# Fitting a minibinder to a polymerase beta nucleotidyltransferase domain

A binder for a surface of mixed greasy and charged side chains has to cover the hydrocarbon without stranding a charge away from water or a partner. That was the problem posed by a largely helical site on the polymerase beta nucleotidyltransferase domain-containing protein of Cysteiniphilum. All structures and effects described here were predicted, and none was measured.

Target sequence: MMNYGLNNYHIDEIHAILSLFPEIKTAVLFGSRAMGNYKEASDIDIALIGKEINFKVLINLKDQFENSNIPYFVDLVDYQTIASEALLEHIDEVGIIIYNSPSAD

Starting minibinder, 71 residues: PPPNPAAMRLLKLALDEMRRIGPGNPEMQAVAAELVAESGDPEAADLLERFLREHGVEPSEESIAAIEEVR

Structure prediction before any mutation:
């Protein structure tokens, strides 16, 4: 069971939602949940990897999470567009892959 | 034509995200303009116009066209 303050039901729903978007190849958990210093109501911080991710994909994905049974805010960032070197370093150091698209394979 | 509430909901999410990331991104403004047009709702035009004014962002050609179309 992945912990990070999330139960298997939440993890399964995150996977189901992410799988609706073939543009998303990998999702990486970062932030307080990945570091283990989260609070009860902490956001779920997810970095998305995929060459075809754009703003329209992001807002549709955000809408899916808002209409889901996940009771936390899901903060989504497109890894390709991150300008902050500190954020990139953080994701590279503490990031935990929580989803890989089965892709066309 | 009747308003499209899904497009209105997505517009509100897009504007919220633009506030967080940076309200002057032209590609994001283009998506917002598309959602205004898809919404068919004069309130969506009001939302986009107010957002751009409040953040000092120049309306794009696409935004002007979408706002005029639904009003």
């Amino acid at each position: 069971m992945m912990n990070y303050g999330l139960n298997n039901y939440h993890i399964d729903e995150i996977h189901a939602i992410l799988s609706l978007f073939p543009e998303i190849k990998t999702a990486v958990l970062f932030g307080s949940r990945a570091m283990g210093n989260y609070k009860e109501a902490s956001d779920i911080d997810i970095a998305l990897i995929g060459k075809e991710i754009n703003f329209k994909v992001l807002i549709n994905l955000k809408d899916q999470f808002e209409n889901s049974n996940i009771p936390y805010f899901v903060d989504l960032v497109d890894y390709q567009t991150i300008a902050s070197e500190a954020l990139l370093e953080h994701i590279d150091e503490v990031g935990i892959i929580i989803y890989n698209s089965p892709s066309a394979d | 034509p009747p308003p499209n509430p899904a497009a209105m909901r997505l517009l509100k999410l897009a504007l919220d995200e633009m506030r967080r990331i940076g309200p002057g991104n032209p590609e994001m403004q283009a998506v917002a303009a598309e959602l205004v047009a898809e919404s068919g709702d004069p309130e969506a035009a009001d939302l986009l116009e107010r957002f751009l004014r409040e953040h000092g962002v120049e309306p794009s050609e696409e935004s002007i066209a979408a706002i005029e179309e639904v009003r």

The target presented hydrophobic Phe55 and Ile59 among charged Lys56, Lys62 and Asp63. From the binder's first helix, Ala14 touched both hydrophobic residues, Leu10 and Leu13 lay against target Asp63, and Arg9 and Glu17 formed salt bridges with target Asp63 and Lys62, respectively. Binder Met18, Met28 and Val31 gathered around target Phe55, while binder Glu34 paired with target Lys56. Every replacement below was made in the binder, on the best design so far.

## Trial 1: L10F/L13F

Swapping in L10F/L13F gave a far weaker predicted binder. Both first-helix leucines had rested on target Asp63, with Leu10 also touching target Asn60, but the variant could not be placed reliably on the target. Two rigid rings may have been too bulky here, although the trial could not separate their effects.

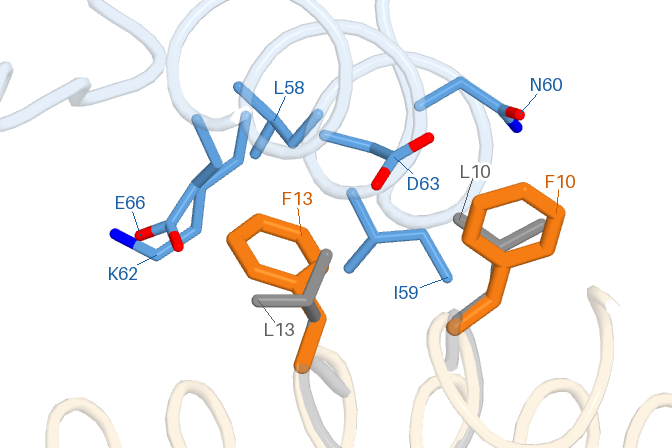
L10F/L13F laid onto the earlier pose near target Ile59, Asn60 and Asp63, with old side chains gray, new ones orange and target residues blue. These views use one predicted model apiece and draw its polar contacts as dashes; the text counts only contacts that most of the models share.

## Trial 2: R9K

With R9K, predicted binding stayed about where it was. Lysine preserved arginine's packing and salt bridge with target Asp63 and added a hydrogen bond to target Asn67. Either long, positive side chain apparently served, and the extra bond brought no clear benefit. Arg9 was retained.

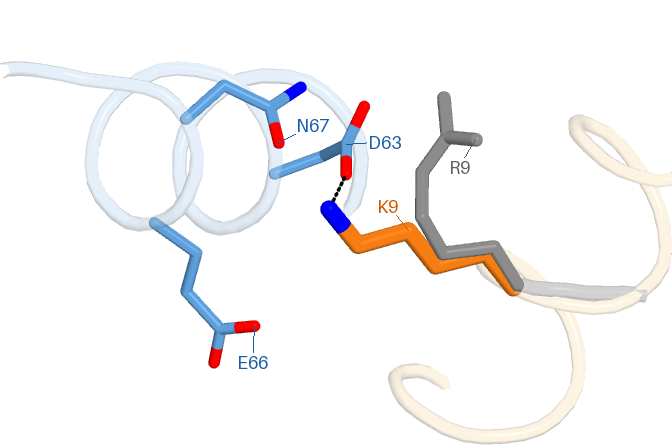
R9K beside target Asp63, Glu66 and Asn67.

## Trial 3: E17Q

Computed binding after E17Q was weaker. Glutamine, similar in size to glutamate but neutral, still lay against target Phe55 while losing the salt bridge to target Lys62. The charge itself therefore seemed to matter at this first-helix position, and Glu17 was kept.

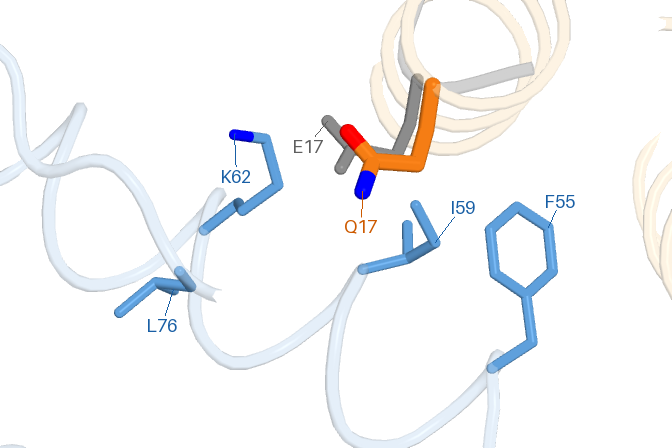
E17Q with target Phe55, Ile59, Lys62 and Leu76.

## Trial 4: E49R

Introducing E49R left a binder predicted to perform much like the best design so far. Neither glutamate nor arginine at this third-helix position made lasting contact with the target, which probably explained why reversing the charge mattered so little. It was not adopted.

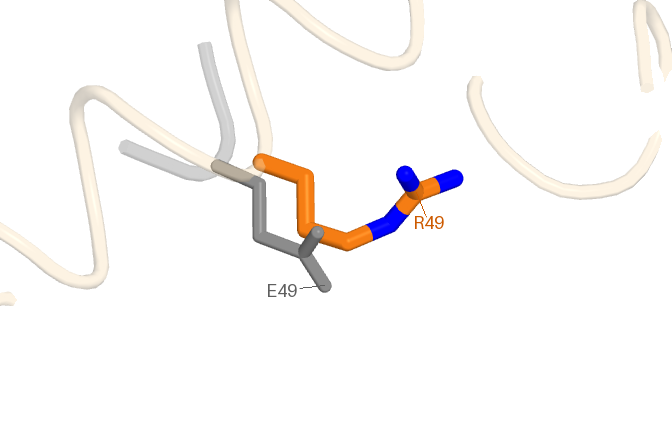
E49R, with no target residue near enough to draw.

## Trial 5: L13F

For L13F alone, predicted binding became far worse. Leucine's contact with target Asp63 gave way to a complex with no dependable arrangement. This replacement was thus enough to reproduce the setback of trial 1, perhaps through crowding, and the effect of L10F remained unknown.

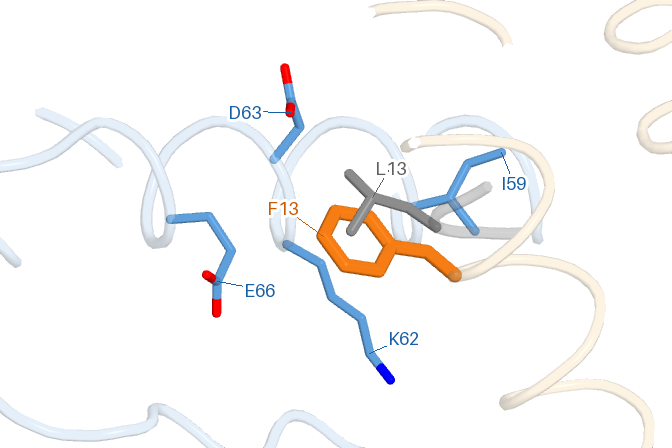
L13F near target Ile59, Lys62, Asp63 and Glu66.

## Trial 6: M28H

Modelled binding after M28H was stronger. Methionine and histidine both contacted target Phe55 from the second helix, so the contacts did not explain the gain. A shorter side chain may have been easier to accommodate than long, flexible methionine. His28 was carried forward.

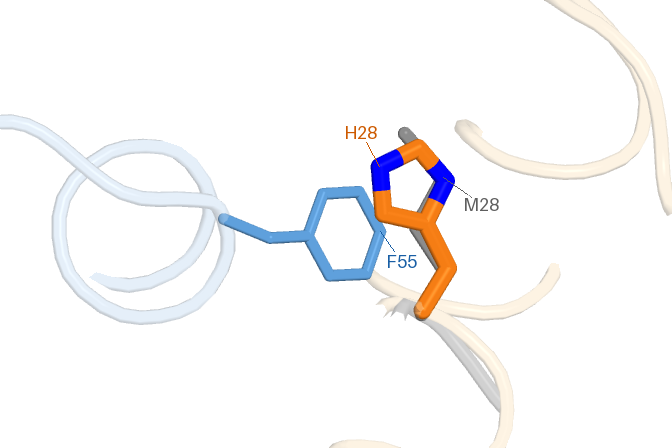
M28H beside target Phe55.

## Trial 7: L13F with His28 present

Putting L13F into the His28 design produced a weaker predicted binder. This time the ring settled against target Glu66 as well as Asp63, which leucine had touched, but binder Glu17 lost contact with target Ile59. An aromatic group beside two carboxylates was plausibly a poor fit that disturbed its neighbors. Leu13 stayed.

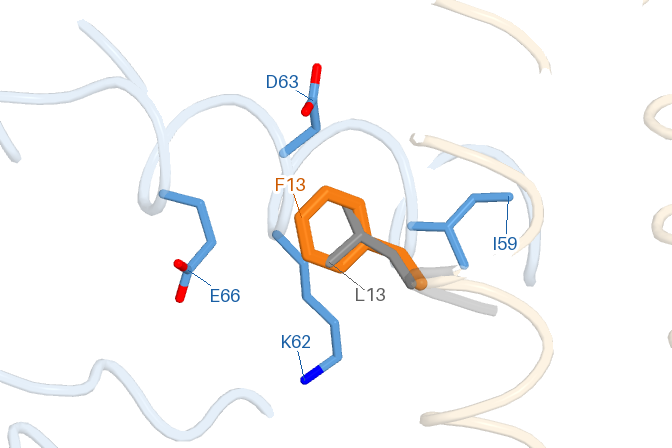
L13F in the His28 design, near target Ile59, Lys62, Asp63 and Glu66.

## Trial 8: L10Y

With L10Y, computed binding got worse. Leucine had spanned target Ile59, Asn60 and Asp63, whereas tyrosine touched only Asp63, to which it also hydrogen bonded. Neither that bond nor a new contact between binder Val31 and target Lys56 appeared to repay the lost packing, so Leu10 remained.

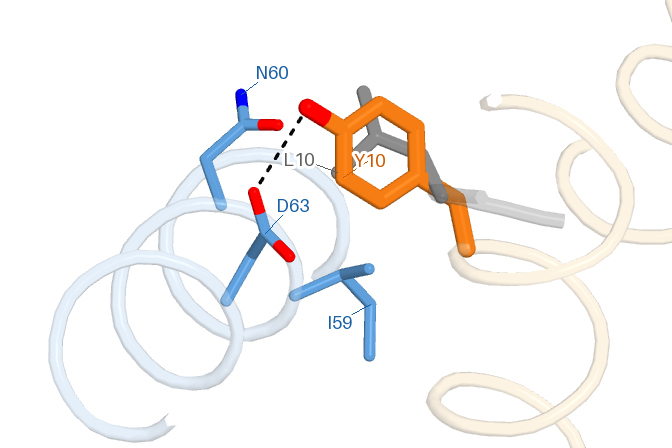
L10Y with target Ile59, Asn60 and Asp63.

## Trial 9: R9Y/E38Q

Predicted binding after R9Y/E38Q was weaker. Tyrosine still lay against target Asp63 but could not replace arginine's salt bridge. Position 38, in the second helix, had no persistent target contact in either form. The lost charge pair was the likelier cause, though neither replacement was tested alone, and both were dropped.

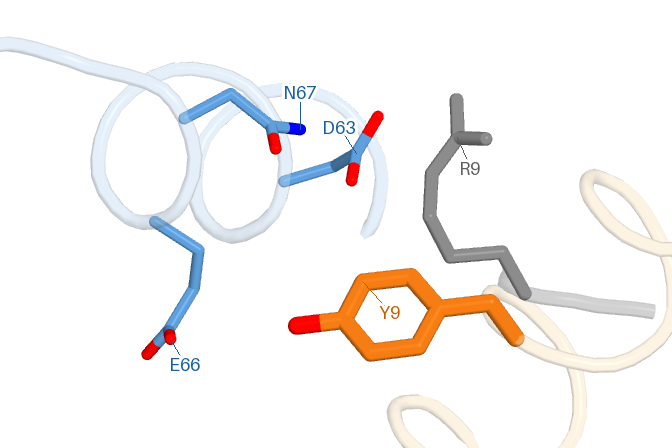
R9Y beside target Asp63, Glu66 and Asn67.

## Trial 10: H28A

Swapping in H28A left predicted binding about equal to that of the best design so far. Alanine still touched target Phe55, and binder Ile21 and Glu27 joined it there, while binder Leu10 and Glu17 lost contact with target Ile59. The histidine ring thus seemed dispensable, suggesting that trial 6 had benefited from removing methionine. With no clear gain from alanine, His28 stayed.

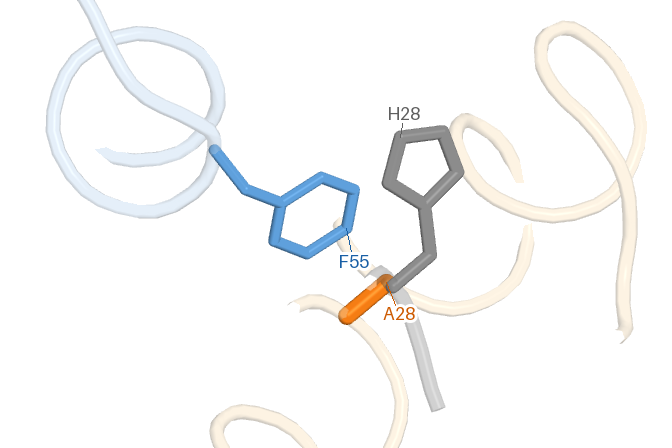
H28A beside target Phe55.

## Trial 11: L35Y

When it came to L35Y, modelled binding improved. Leucine at this second-helix position had made no stable contact with the target, but the longer tyrosine reached target Ile59, and binder Val31 gained contact with target Lys56. The ring probably helped by covering more of the hydrophobic patch. Tyr35 was carried forward alongside His28.

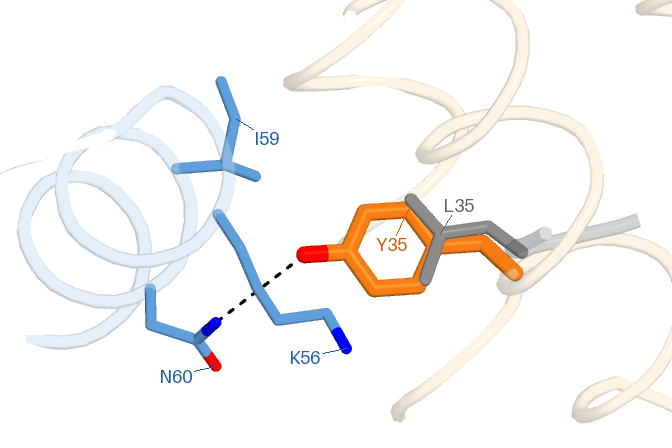
L35Y with target Lys56, Ile59 and Asn60.

## Trial 12: L10I

Computed binding after L10I was weaker. Isoleucine kept leucine's contacts with target Ile59 and Asp63 but missed Asn60. Binder Tyr35 also lost target Ile59, and binder Arg20 lost a hydrogen bond to the backbone of target Leu76. Because these isomers differ only in branching, the result suggested that position 10 needed a particular shape as well as hydrophobicity. Leucine was retained.

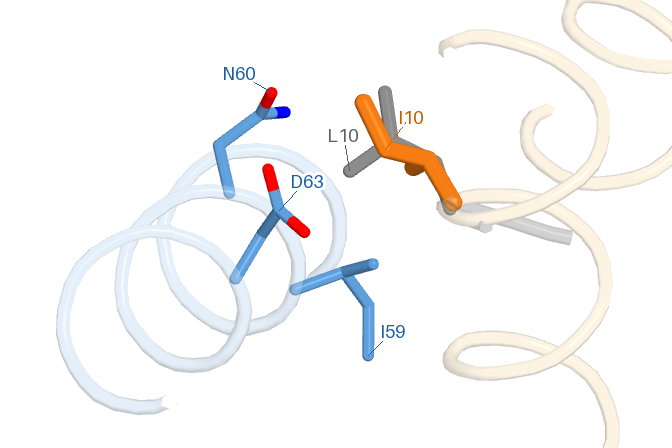
L10I with target Ile59, Asn60 and Asp63.

## Trial 13: L10N/V31F

Introducing L10N/V31F yielded a far weaker predicted binder. Of leucine's three target partners, polar asparagine kept only Ile59. In the second helix, phenylalanine touched target Phe55 and Lys56 just as valine had, and binder Leu13 gained contact with target Ile59. Poorer packing at position 10 fitted the earlier results, but added bulk at position 31 might also have contributed. Both were discarded.

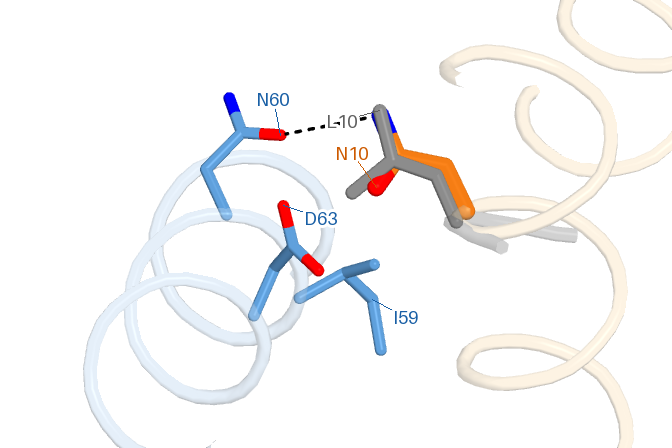
L10N with target Ile59, Asn60 and Asp63.

## Trial 14: R19A

With R19A, predicted binding hardly moved. Although it belonged to the first helix, position 19 held no steady contact with the target as arginine or alanine, so shortening it presumably cost the interface nothing. Arg19 was left in place.

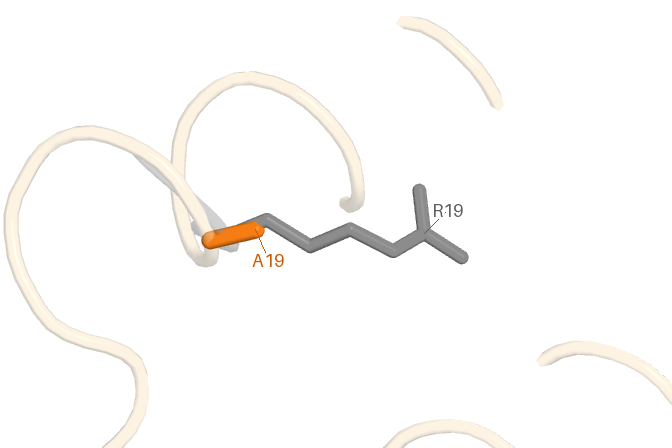
R19A, with no target residue close enough to show.

## Trial 15: E68R

Modelled binding after E68R was about the same. This fourth-helix position did not engage the target before or after, and its charge reversal, like that at position 49, seemed to matter little. The replacement was not kept.

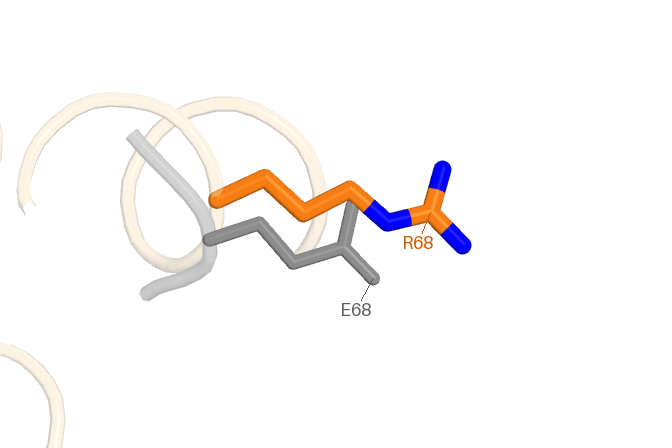
E68R, with no target residue within drawing range.

## Trial 16: S60T

Swapping in S60T gave a binder expected to roughly match the best design so far. Threonine added a methyl group to a small polar loop residue, and neither version had a lasting partner on the target. The binder kept Ser60.

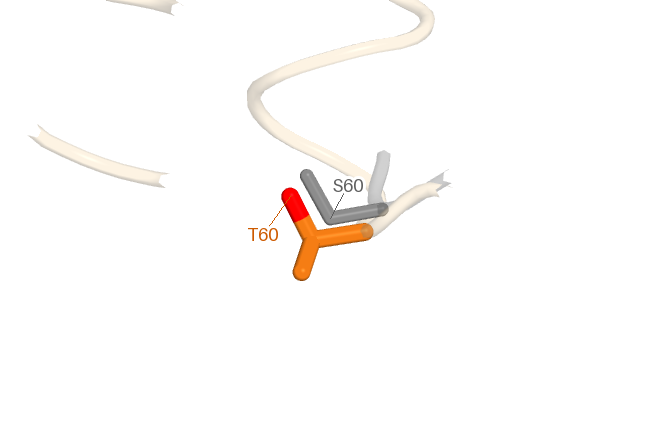
S60T, with no target residue near enough to appear.

## Trial 17: M18F/E34D

For M18F/E34D, predicted binding fell sharply. Phenylalanine in the first helix lost methionine's contact with target Phe55, while the shorter aspartate in the second preserved glutamate's salt bridge to target Lys56. Binder Arg20 again lost its bond to the target's Leu76 backbone. The contacts pointed toward position 18, but the shortened acid could not be excluded, and neither replacement was retained.

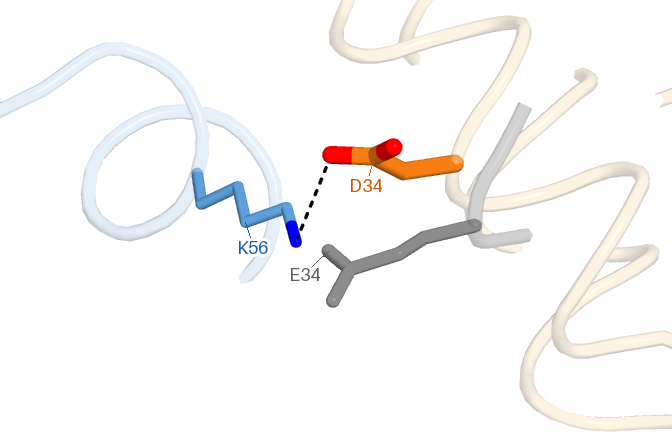
E34D beside target Lys56.

## Trial 18: L13I

Computed binding after L13I was essentially unchanged. Isoleucine touched target Ile59, Lys62 and Glu66 in addition to Asp63, leucine's only partner, yet the wider contact brought no evident advantage. Position 13 apparently accepted either aliphatic shape more readily than a ring. Leu13 stayed.

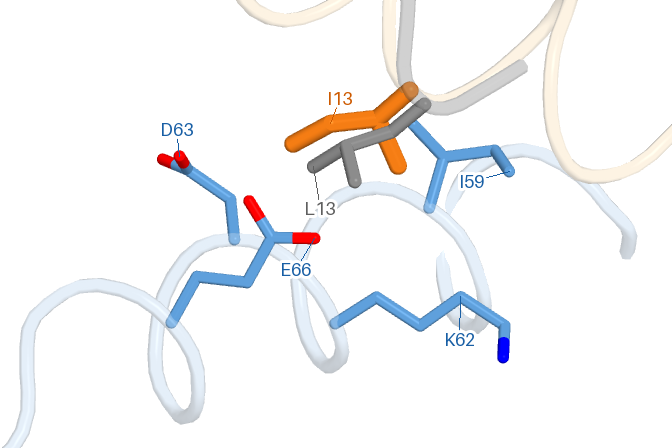
L13I with target Ile59, Lys62, Asp63 and Glu66.

## Trial 19: G40R/R71Q

With G40R/R71Q, predicted binding got better. One loop position gained an arginine and the terminal residue lost one, but neither made sustained contact with the target before or after. The contacts offered no explanation, and neither replacement could be credited individually. Both were carried forward.

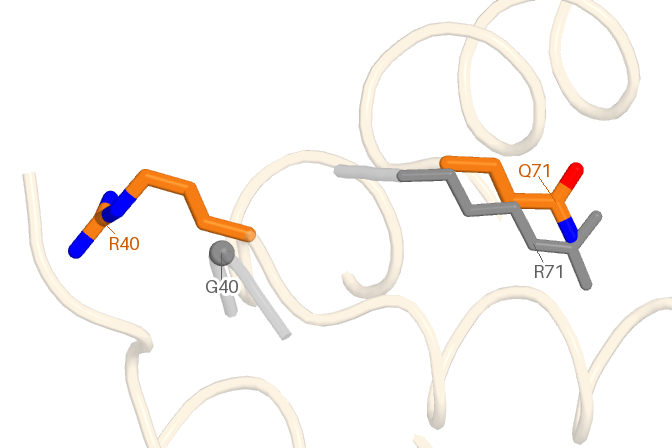
G40R/R71Q, with no target residue close enough to draw.

## The resulting design

The best design overall carried M28H/L35Y/G40R/R71Q. It was predicted to bind far better than the starting design, and its interface was modelled with confidence.

Final sequence: PPPNPAAMRLLKLALDEMRRIGPGNPEHQAVAAEYVAESRDPEAADLLERFLREHGVEPSEESIAAIEEVQ

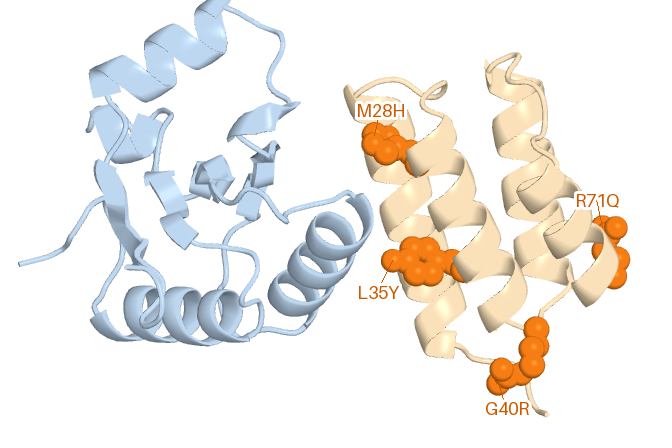
The final complex, with the target pale blue, the binder pale orange and side chains that differ from the start as orange spheres.

## What the target wanted from a binder

The predictions favored close coverage of target Phe55 and Ile59. Binder Ala14 and Glu17 touched both, Met18, His28 and Val31 surrounded Phe55, and Leu10 and Tyr35 met Ile59. Position 10 did best with leucine, position 13 accepted leucine or isoleucine, and position 35 benefited from tyrosine's reach. At position 28, histidine outperformed methionine, and alanine did about as well as histidine.

Around this patch, the predictions favored complementary charges: glutamate at binder position 17 for target Lys62, and arginine or lysine at position 9 for target Asp63. An acid at binder position 34 paired with target Lys56, though its importance was never isolated.

The replacements to avoid, by these predictions, were phenylalanine at binder position 13, tyrosine or isoleucine at 10, and neutral glutamine at 17. Phenylalanine at 18 or 31 and tyrosine at 9 remained suspect, having appeared only in pairs. Changes away from the interface were mostly neutral, apart from the unexplained gain with G40R/R71Q.